The starting design is a 66-residue helical minibinder that lays its first and third helices against a largely helical face of the bacterial UPF0149 protein NT01EI_3357. Nothing here is measured: every structure and every effect on binding is a prediction.

Target sequence: MSTENSPTDYATLTQVLQQQGVALTAAEMHGLLSGLLCGGNRDDSWLTLVHDLTNEGMAFSQHLSQPLQVLYGQTRSALEGGEFAFQLLLPGEDDASVFARADALAGWVNHFLLGLGMMQTKLGQVKGDVGESIDDLRNIAQLGYDEDEDQETLAHSLEEVAEYVRMAAMLCHGEFSCSGGPASDTPRLH

Starting design: PAALPAILRFLRDVWGVEKPFDPDEDEFTEEDYEEVRRALERLRGRQPPRSLATFERVVEEWRRSR

The two are predicted to dock like this:
């Protein structure tokens, strides 16, 4: 009961992924799942898509599939919840260097865009605030950092970028998952 | 597999790979494969290594399955 409702632990999920031979980190997996959800996934097809991408189409063992189903459900609920419910799954300040955290954020964003594009095949044509957010995410996915950079400066920038990514993901979710049916595809009287 | 078209769109739309073929058109020449491989190599220094290795595996498996 409490385990199913507990926040997914980054280190625990990363360890399970490694033990099962899956080449994604917890951040990359959460980014992928978030992208699928924000792109409009509403059924159980997400796990088949993840199997195809990460496991040659073969199903995971229960040791990985159960934590992923929990994470997917938690992420969906958070995206449907209030403005502060959705959080990125990233290694904490106490668990990883700022460089490792920057790498994790980049991995999260790259996999978010991958998952979003699995559901939304014309991302380059999205307009308005959502399109601008996707453009910004594309730029963030490609950002590098200089290892000689001051670590306090990088840590501050990382926090700001992570918050932007969180907000951009929720904006995408509102556009592709919470909007009504595709009004542009529905015939209308003039 | 379903993953391959998504990876190719991702390389096009996010990483700026401008390849001439449409991944949904079914003609995948050796030249197209080499273009995708060169793109993945160019991204190596800009992409988390574990993520890139996954993409490389999917593309290589597709090549073998043809």
């Amino acid at each position: 009961m409490s385990t199913e409702n507990s926040p997914t632990d980054y280190a625990t999920l990363t360890q399970v992924l490694q033990q099962q031979g899956v080449a994604l980190t917890a951040a990359e997996m959460h980014g992928l799942l978030s992208g699928l959800l924000c792109g409009g996934n509403r059924d159980d097809s997400w796990l088949t898509l993840v199997h195809d991408l990460t496991n040659e189409g073969m199903a995971f063992s229960q040791h990985l599939s159960q934590p992923l189903q929990v994470l997917y459900g938690q992420t969906r609920s958070a995206l449907e919840g209030g403005e502060f419910a959705f959080q990125l799954l990233l290694p904490g300040e106490d668990d990883a260097s700022v460089f490792a955290r920057a790498d994790a954020l980049a991995g999260w964003v790259n996999h978010f865009l991958l998952g979003l594009g699995m559901m939304q095949t014309k991302l380059g044509q999205v307009k308005g605030d959502v399109g601008e957010s996707i453009d910004d995410l594309r730029n963030i996915a490609q950002l590098g950092y200089d290892e000689d950079e001051d670590q306090e400066t990088l840590a501050h920038s990382l926090e700001e970028v992570a918050e932007y990514v969180r907000m951009a993901a929720m904006l995408c979710h509102g556009e592709f998952s919470c909007s009504g049916g595709p009004a542009s595809d529905t015939p209308r009287l003039h | 597999p379903a993953a391959l078209p998504a990876i190719l769109r991702f390389l096009r739309d996010v990483w700026g790979v401008e390849k001439p073929f449409d991944p949904d058109e079914d003609e995948f020449t050796e030249e197209d494969y080499e273009e995708v491989r060169r793109a993945l190599e160019r991204l190596r220094g800009r992409q988390p290594p574990r993520s890139l290795a996954t993409f490389e595996r999917v593309v290589e498996e597709w090549r073998r399955s043809r």

On the binder's first helix, A3, A6, I7, F10 and V14 cover a nonpolar patch formed by target residues L53, L113, L114 and M118. Hydrogen bonds flank this patch, from binder R9 to the backbone of target G117 and from binder W15 to target N110. The third helix adds T54 and V58 against target L53 and F55 against target L114, while its R46 and R50 reach target Q142 and T25, respectively. Each variant is made from the running best, initially this design.

## Variant 1: P48->A

Once P48->A is in the sequence, predicted affinity is about the same. The proline, early in the third helix, only grazes target D103 and A106, and the alanine rests against D103. The exchange of these small contacts brings no clear benefit, and the starting design remains the running best.

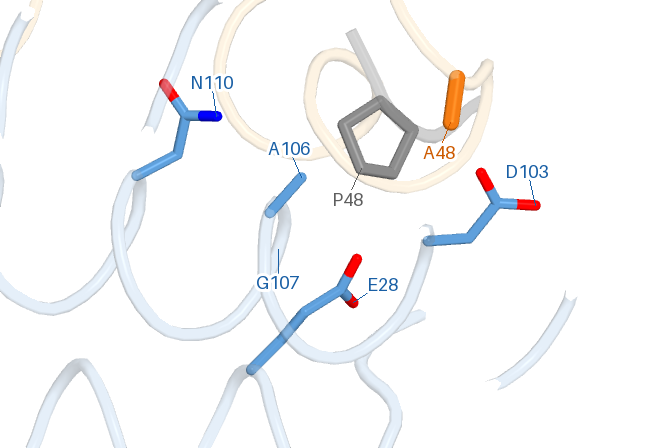
P48->A near target D103, A106, G107 and N110, with the old side chain in gray, the new one in orange and target residues in blue. Each close-up shows one of several predicted models, with close polar atoms joined by dashes; only those that persist from model to model count as bonds in the text.

## Variant 2: R9->N

In the modelling, R9->N appears to compromise binding severely. The first-helix arginine lies along target T121 and hydrogen-bonds to the backbone of G117; with asparagine, the binder cannot be placed reliably. Asparagine can donate hydrogen bonds too, but is probably too short to reach this one. R9 stays.

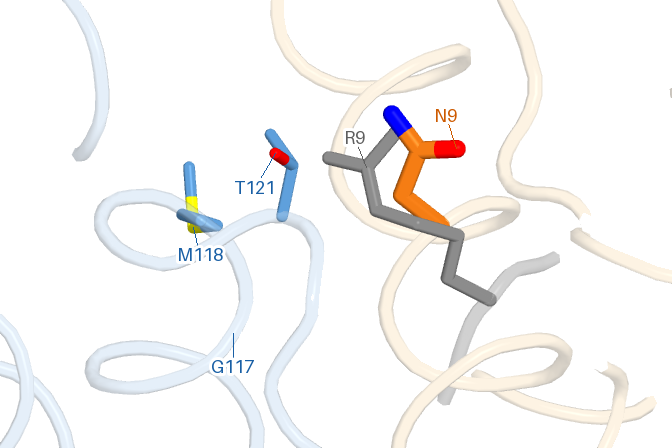
R9->N beside target G117, M118 and T121.

## Variant 3: F10->Q

The F10->Q variant looks, by prediction, like a far worse binder than the running best. F10 projects from the first helix onto target N110, L113 and L114. Glutamine offers a flexible polar amide where the two leucines presumably favor a broad nonpolar ring. No convincing complex emerges, and the mutation is dropped.

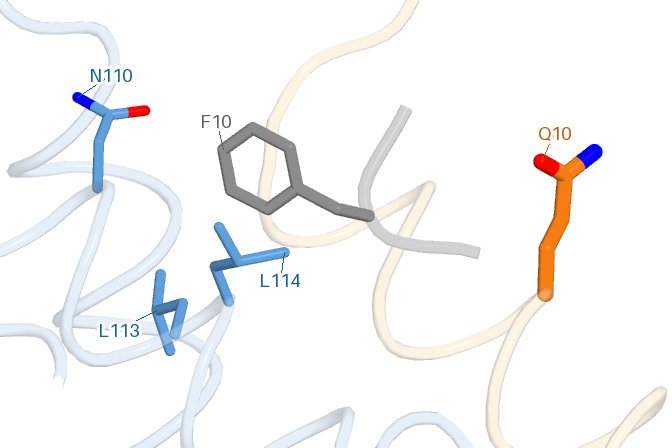
F10->Q, laid onto the earlier design's pose, with target N110, L113 and L114.

## Variant 4: A3->R

The A3->R variant's computed grip on the target is far looser than before. Near the start of the first helix, alanine tucks its methyl group against target D52 and L53. An arginine might seem a natural partner for that aspartate, but the variant has no well-defined binding position, suggesting too little room for a long side chain. Alanine is retained.

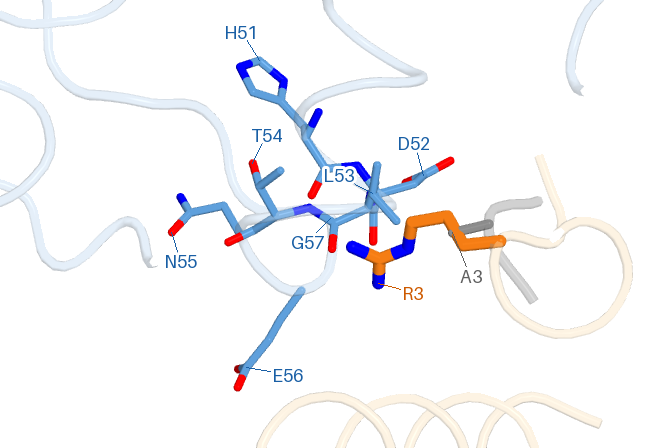
A3->R, superimposed on the earlier design's pose, with the target stretch from H51 to G57.

## Variant 5: A6->D + D13->Q

Applied to this binder, A6->D + D13->Q is predicted to be highly detrimental to binding. Both positions lie on the first helix, where A6 meets target M118 and D13 only brushes target R138. A carboxylate against methionine is a plausible cause, as is the loss of negative charge near the arginine. With the complex uncertain and two mutations made together, neither can be singled out, and both are discarded.

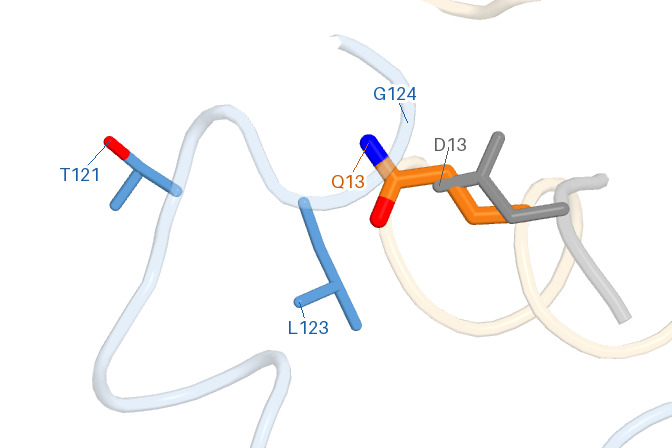
D13->Q near target T121, L123 and G124.

## Variant 6: Q47->K

With Q47->K in the sequence, affinity is expected to be lower. This third-helix glutamine makes only a glancing contact with target N110, and the lysine variant yields no dependable bound structure. The contacts do not explain the loss, though adding a positive charge between binder R46 and R50 may be unfavorable. Q47 is kept.

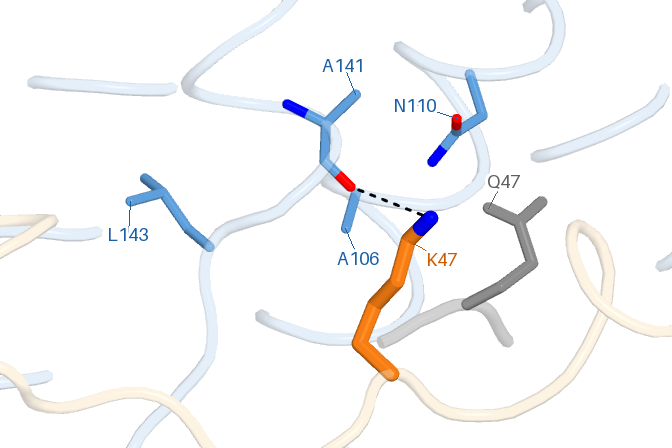
Q47->K with target A106, N110, A141 and L143.

## Variant 7: I7->F + S51->A

According to the calculations, I7->F + S51->A appears to weaken binding. First-helix I7 fits against target L53 and L114, while third-helix S51 skims target A23, E28 and H111. The variant's placement is unresolved: a larger ring could crowd the leucines, or the serine hydroxyl could be missed in its polar surroundings. Neither mutation is carried forward.

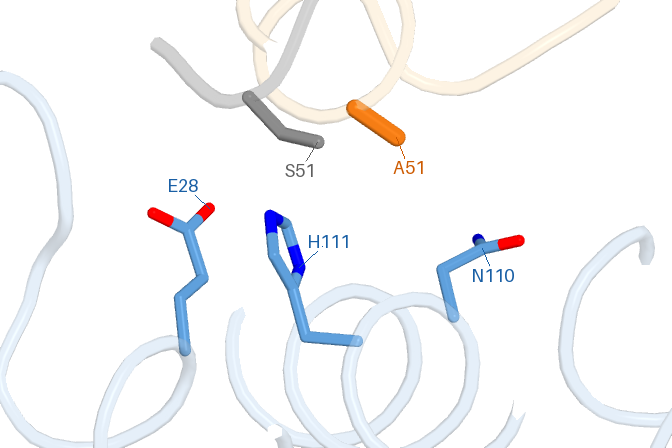
S51->A with target E28, N110 and H111.

## Variant 8: P49->A

As modelled, the P49->A variant looks like a better binder than the running best. Neither residue at this third-helix position keeps a contact with the target. However, the neighboring binder residue R50 now settles against target E28 and forms a salt bridge, while binder W15 loses its packing with target Q142.

The benefit is probably indirect. Proline restricts the backbone and lacks an amide hydrogen, so alanine may let the helix present R50 more favorably. This variant becomes the running best.

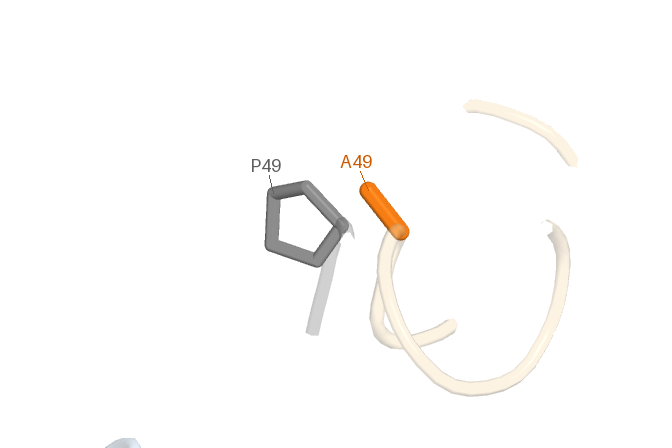
P49->A, with no target residue near enough to be drawn.

## Variant 9: D13->T

The D13->T variant's predicted hold on the target is much looser than before. In the running best, first-helix D13 touches target G124 and hydrogen-bonds through its backbone to target R138. Threonine leaves the binding arrangement in doubt. It removes a negative charge near the arginine, and its branched side chain suits a helix poorly; either effect could disturb this edge of the interface. D13 stays.

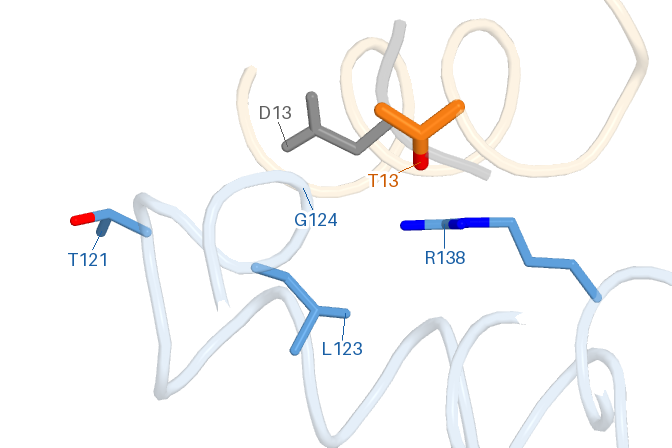
D13->T among target T121, L123, G124 and R138.

## Variant 10: R9->T

In this binder, R9->T is predicted to be very harmful to binding. Arginine again reaches from the first helix to target T121 and the G117 backbone, whereas threonine gives no trustworthy complex. Two short, neutral polar replacements now behave alike, which suggests that length, positive charge or both matter here. The running best is unchanged.

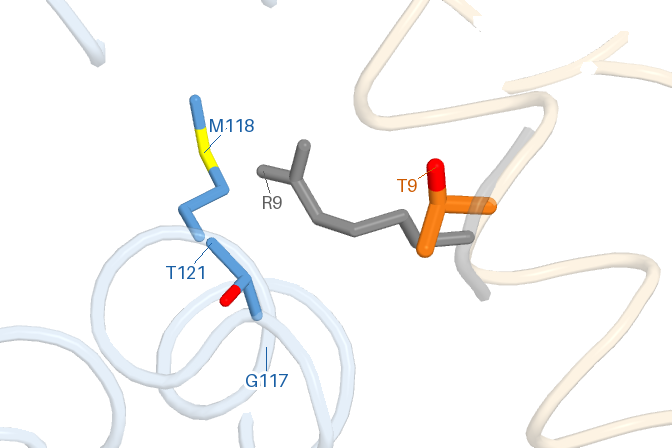
R9->T beside target G117, M118 and T121.

## Variant 11: R50->K

Once R50->K is introduced, computed affinity falls. From the third helix, arginine both pairs with target E28 and hydrogen-bonds to the backbone of target A23. Lysine does neither, and instead lies in faint contact with target N110, A141 and Q142. Binder W15 regains its packing with target Q142, evidently without making up the difference.

Charge alone seems insufficient: arginine's flat guanidinium group can engage two partners more readily than lysine's single amine. R50 is retained.

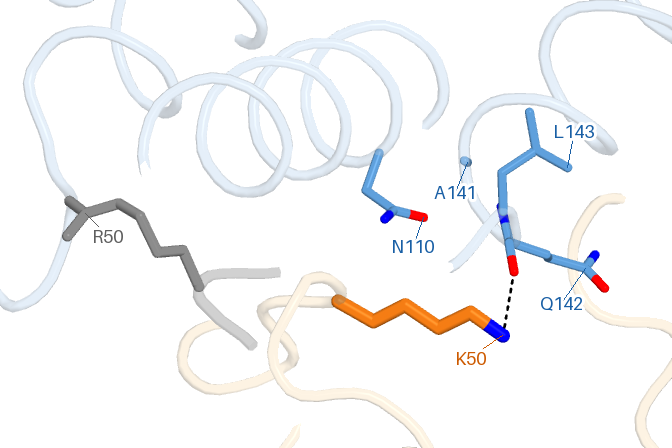
R50->K, with the old binder laid onto the new pose, near target N110, A141, Q142 and L143.

## Variant 12: F55->N

In the predictions, F55->N appears to undermine binding badly. F55 is the third helix's contact with target L114, and with asparagine the binder finds no clear seat. A small amide is likely a poor cover for leucine, and losing the ring might also loosen the binder's own fold. The mutation is set aside.

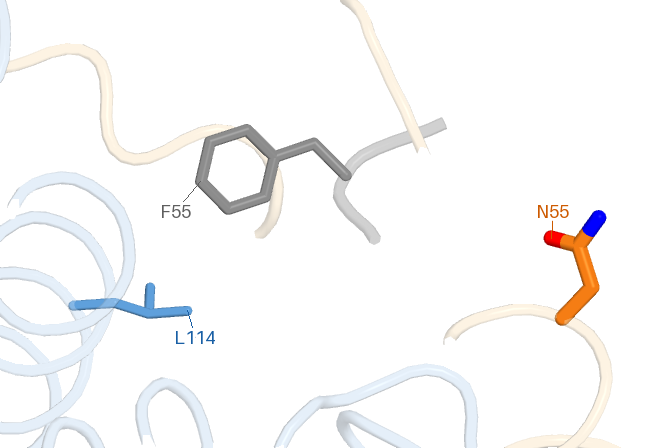
F55->N, overlaid on the earlier design's pose, with target L114.

## Variant 13: A2->R + D32->N

The A2->R + D32->N variant looks like a far better binder than the running best in the modelling. On the first helix, A2 scarcely reaches target L49 and D52, whereas R2 lies against the leucine and forms a salt bridge with the aspartate. Position 32, on the second helix, has no lasting target contact before or after. Elsewhere, binder T54 gains contact with target H111, and binder W15 loses its hydrogen bond to target N110.

Arginine suits this site, offering a hydrocarbon stem to one neighbor and a charged tip to the other. It is the more visible explanation, but neither mutation is tested alone. Both pass into the new running best.

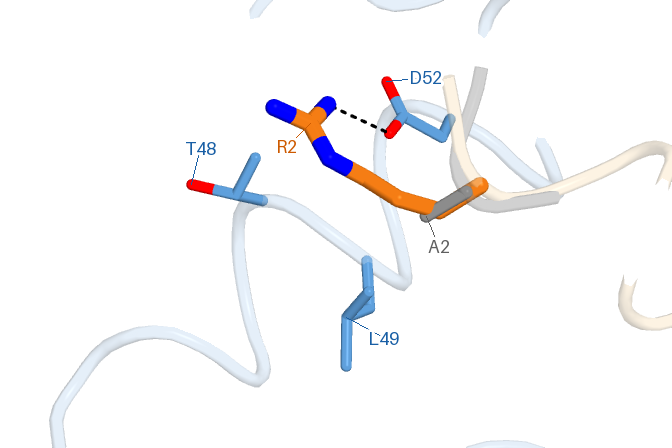
A2->R with target T48, L49 and D52.

## Variant 14: P48->A

Made on this new background, the P48->A variant has a tighter predicted grip than the running best. The third-helix proline lightly touches target A106, N110 and A141, and alanine has no persistent contact at all. The gains lie at binder W15, which recovers its hydrogen bond to target N110 and nestles against N110 and Q142. Three packing contacts disappear: binder D13 with target G124, binder Q47 with target Q142, and binder S51 with target N110.

The same mutation is roughly neutral in the starting design, so its value depends on the intervening changes, perhaps the removal of the adjacent proline. It joins the running best.

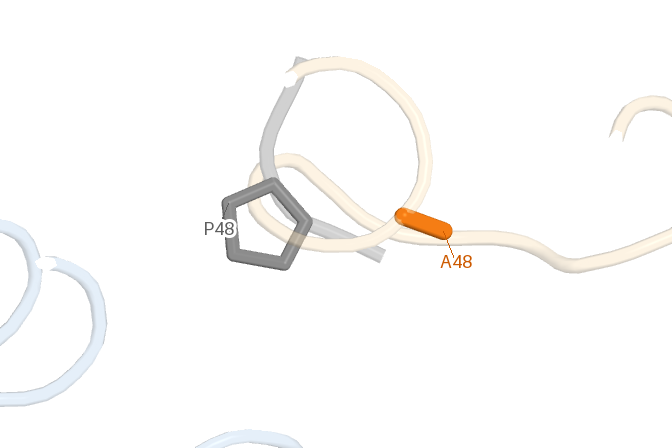
P48->A, with the old binder laid onto the new pose and no target residue close enough to show.

## Variant 15: F10->V

Applied to the running best, F10->V is predicted to be strongly detrimental. Phenylalanine spans target N110, L113 and L114, but valine reaches only L114. Binder W15 also loses both its packing and its hydrogen bond with target N110, although binder R9 regains its bond to the target G117 backbone. Taken with the glutamine result, this suggests that the first helix needs bulk as well as nonpolar character here. F10 stays.

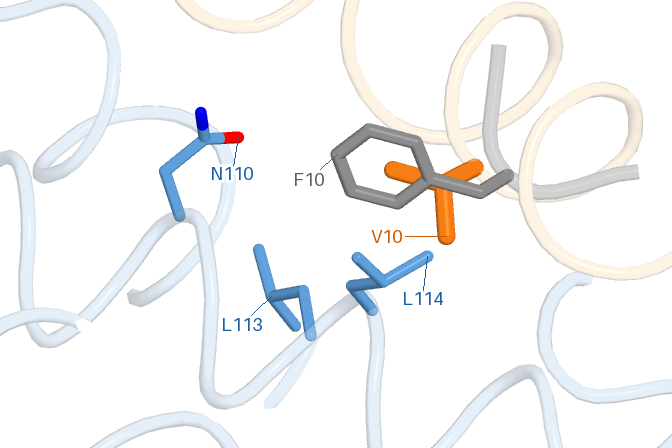
F10->V against target N110, L113 and L114.

## Variant 16: P1->V

With P1->V in place, expected affinity is essentially unchanged. The binder's N-terminal proline just brushes target D52, while valine leans on target L49 and M118. Binder R57 also gains a hydrogen bond to the target L53 backbone and contact with target T54. These gains may be offset as binder A3 parts from target L53 and binder I7 from target L114. The mutation is not adopted.

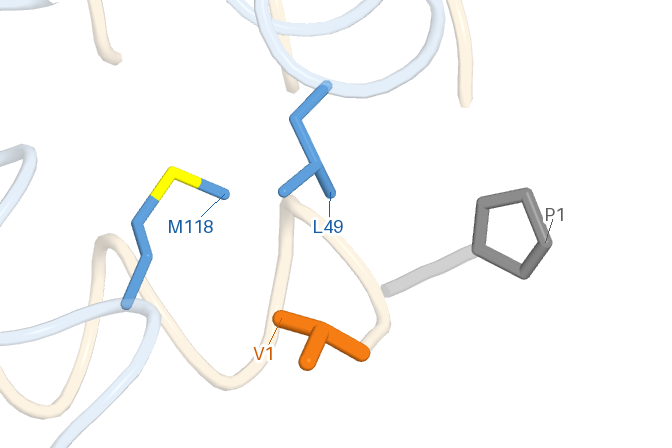
P1->V, with the old binder superimposed on the new pose, beside target L49 and M118.

## Variant 17: R46->Q

By calculation, R46->Q appears to be neutral. In the running best, third-helix R46 rests on target D103 and forms a salt bridge with it. Glutamine keeps the packing without the charge pair, so this bridge seems to add little, as is common when water competes for both charges. The running best keeps R46.

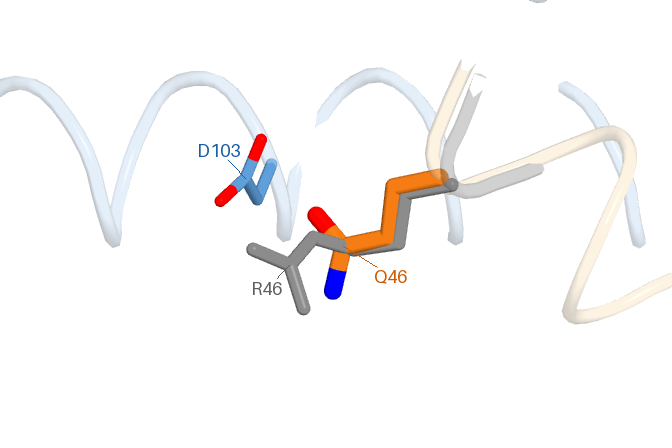
R46->Q next to target D103.

## Variant 18: R50->A

The R50->A variant's modelled grip is far looser than before. Alanine hardly reaches target E28 and can supply neither the salt bridge to it nor the hydrogen bond to the target A23 backbone. Nearby on the third helix, R46 releases target D103 and Q47 leaves target A106. Binder I7 and F55 gain contacts with target L53 and L114, respectively, but these do not compensate. Together with the lysine result, this points to R50 as an anchor for its end of the helix, and it is retained.

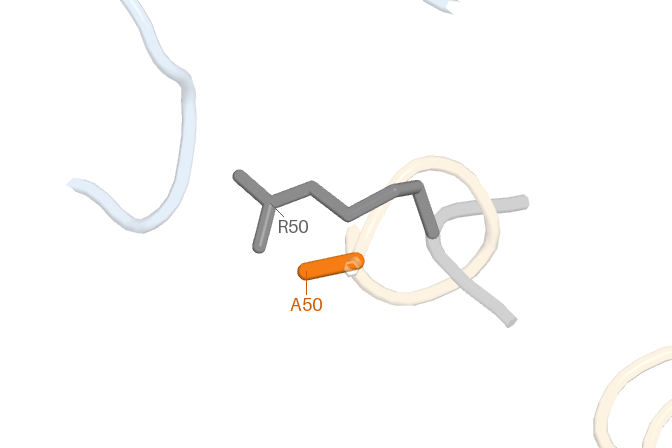
R50->A, with the old binder overlaid on the new pose and no target residue within drawing range.

## The resulting design and the target's preferences

The best design overall is variant 14, which carries A2->R + D32->N + P48->A + P49->A. It is predicted to bind far better than the starting design, and its interface is modelled with confidence.

Final design: PRALPAILRFLRDVWGVEKPFDPDEDEFTEENYEEVRRALERLRGRQAARSLATFERVVEEWRRSR

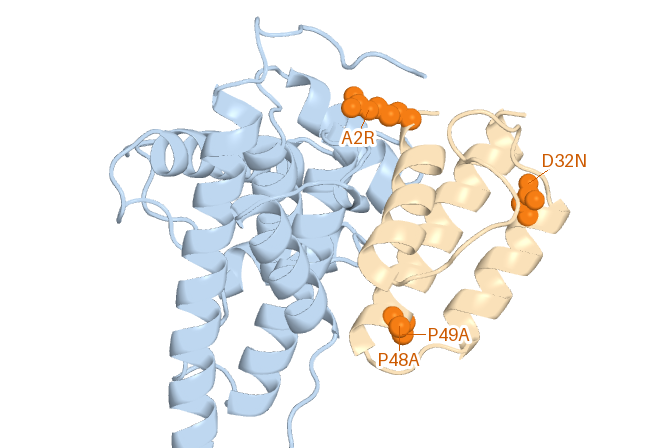
The whole final complex, with the target in pale blue, the binder in pale orange and the side chains that differ from the start as orange spheres.

The predictions favor a closely fitted nonpolar center over target L53, L113, L114 and M118. On the binder, that means a large aromatic ring at position 10, supported by small residues at 3 and 6 and aliphatic ones at 7, 14 and 58, with W15 hydrogen-bonding to target N110. Of these positions, only 3 and 10 are tested individually. Binder F55 is also favored over asparagine, although it has no steady target contact in the final complex.

Around this center, the predictions favor arginine at binder position 9, along target T121, and at 50, linking target E28 and the A23 backbone, with binder D13 and Q47 left in place. Alanine is preferred to proline at 49 and, once the other mutations are present, at 48. Binder R2 and N32 are favored as a pair, though the salt bridge from R2 to target D52 is not among the final contacts. Positions 1 and 46 tolerate the substitutions tried.

The changes to avoid, on these predictions, are shrinking binder F10, putting polar amides at 10 or 55, placing a bulky charged residue at 3, shortening R9, and replacing R50, even with a residue of the same charge.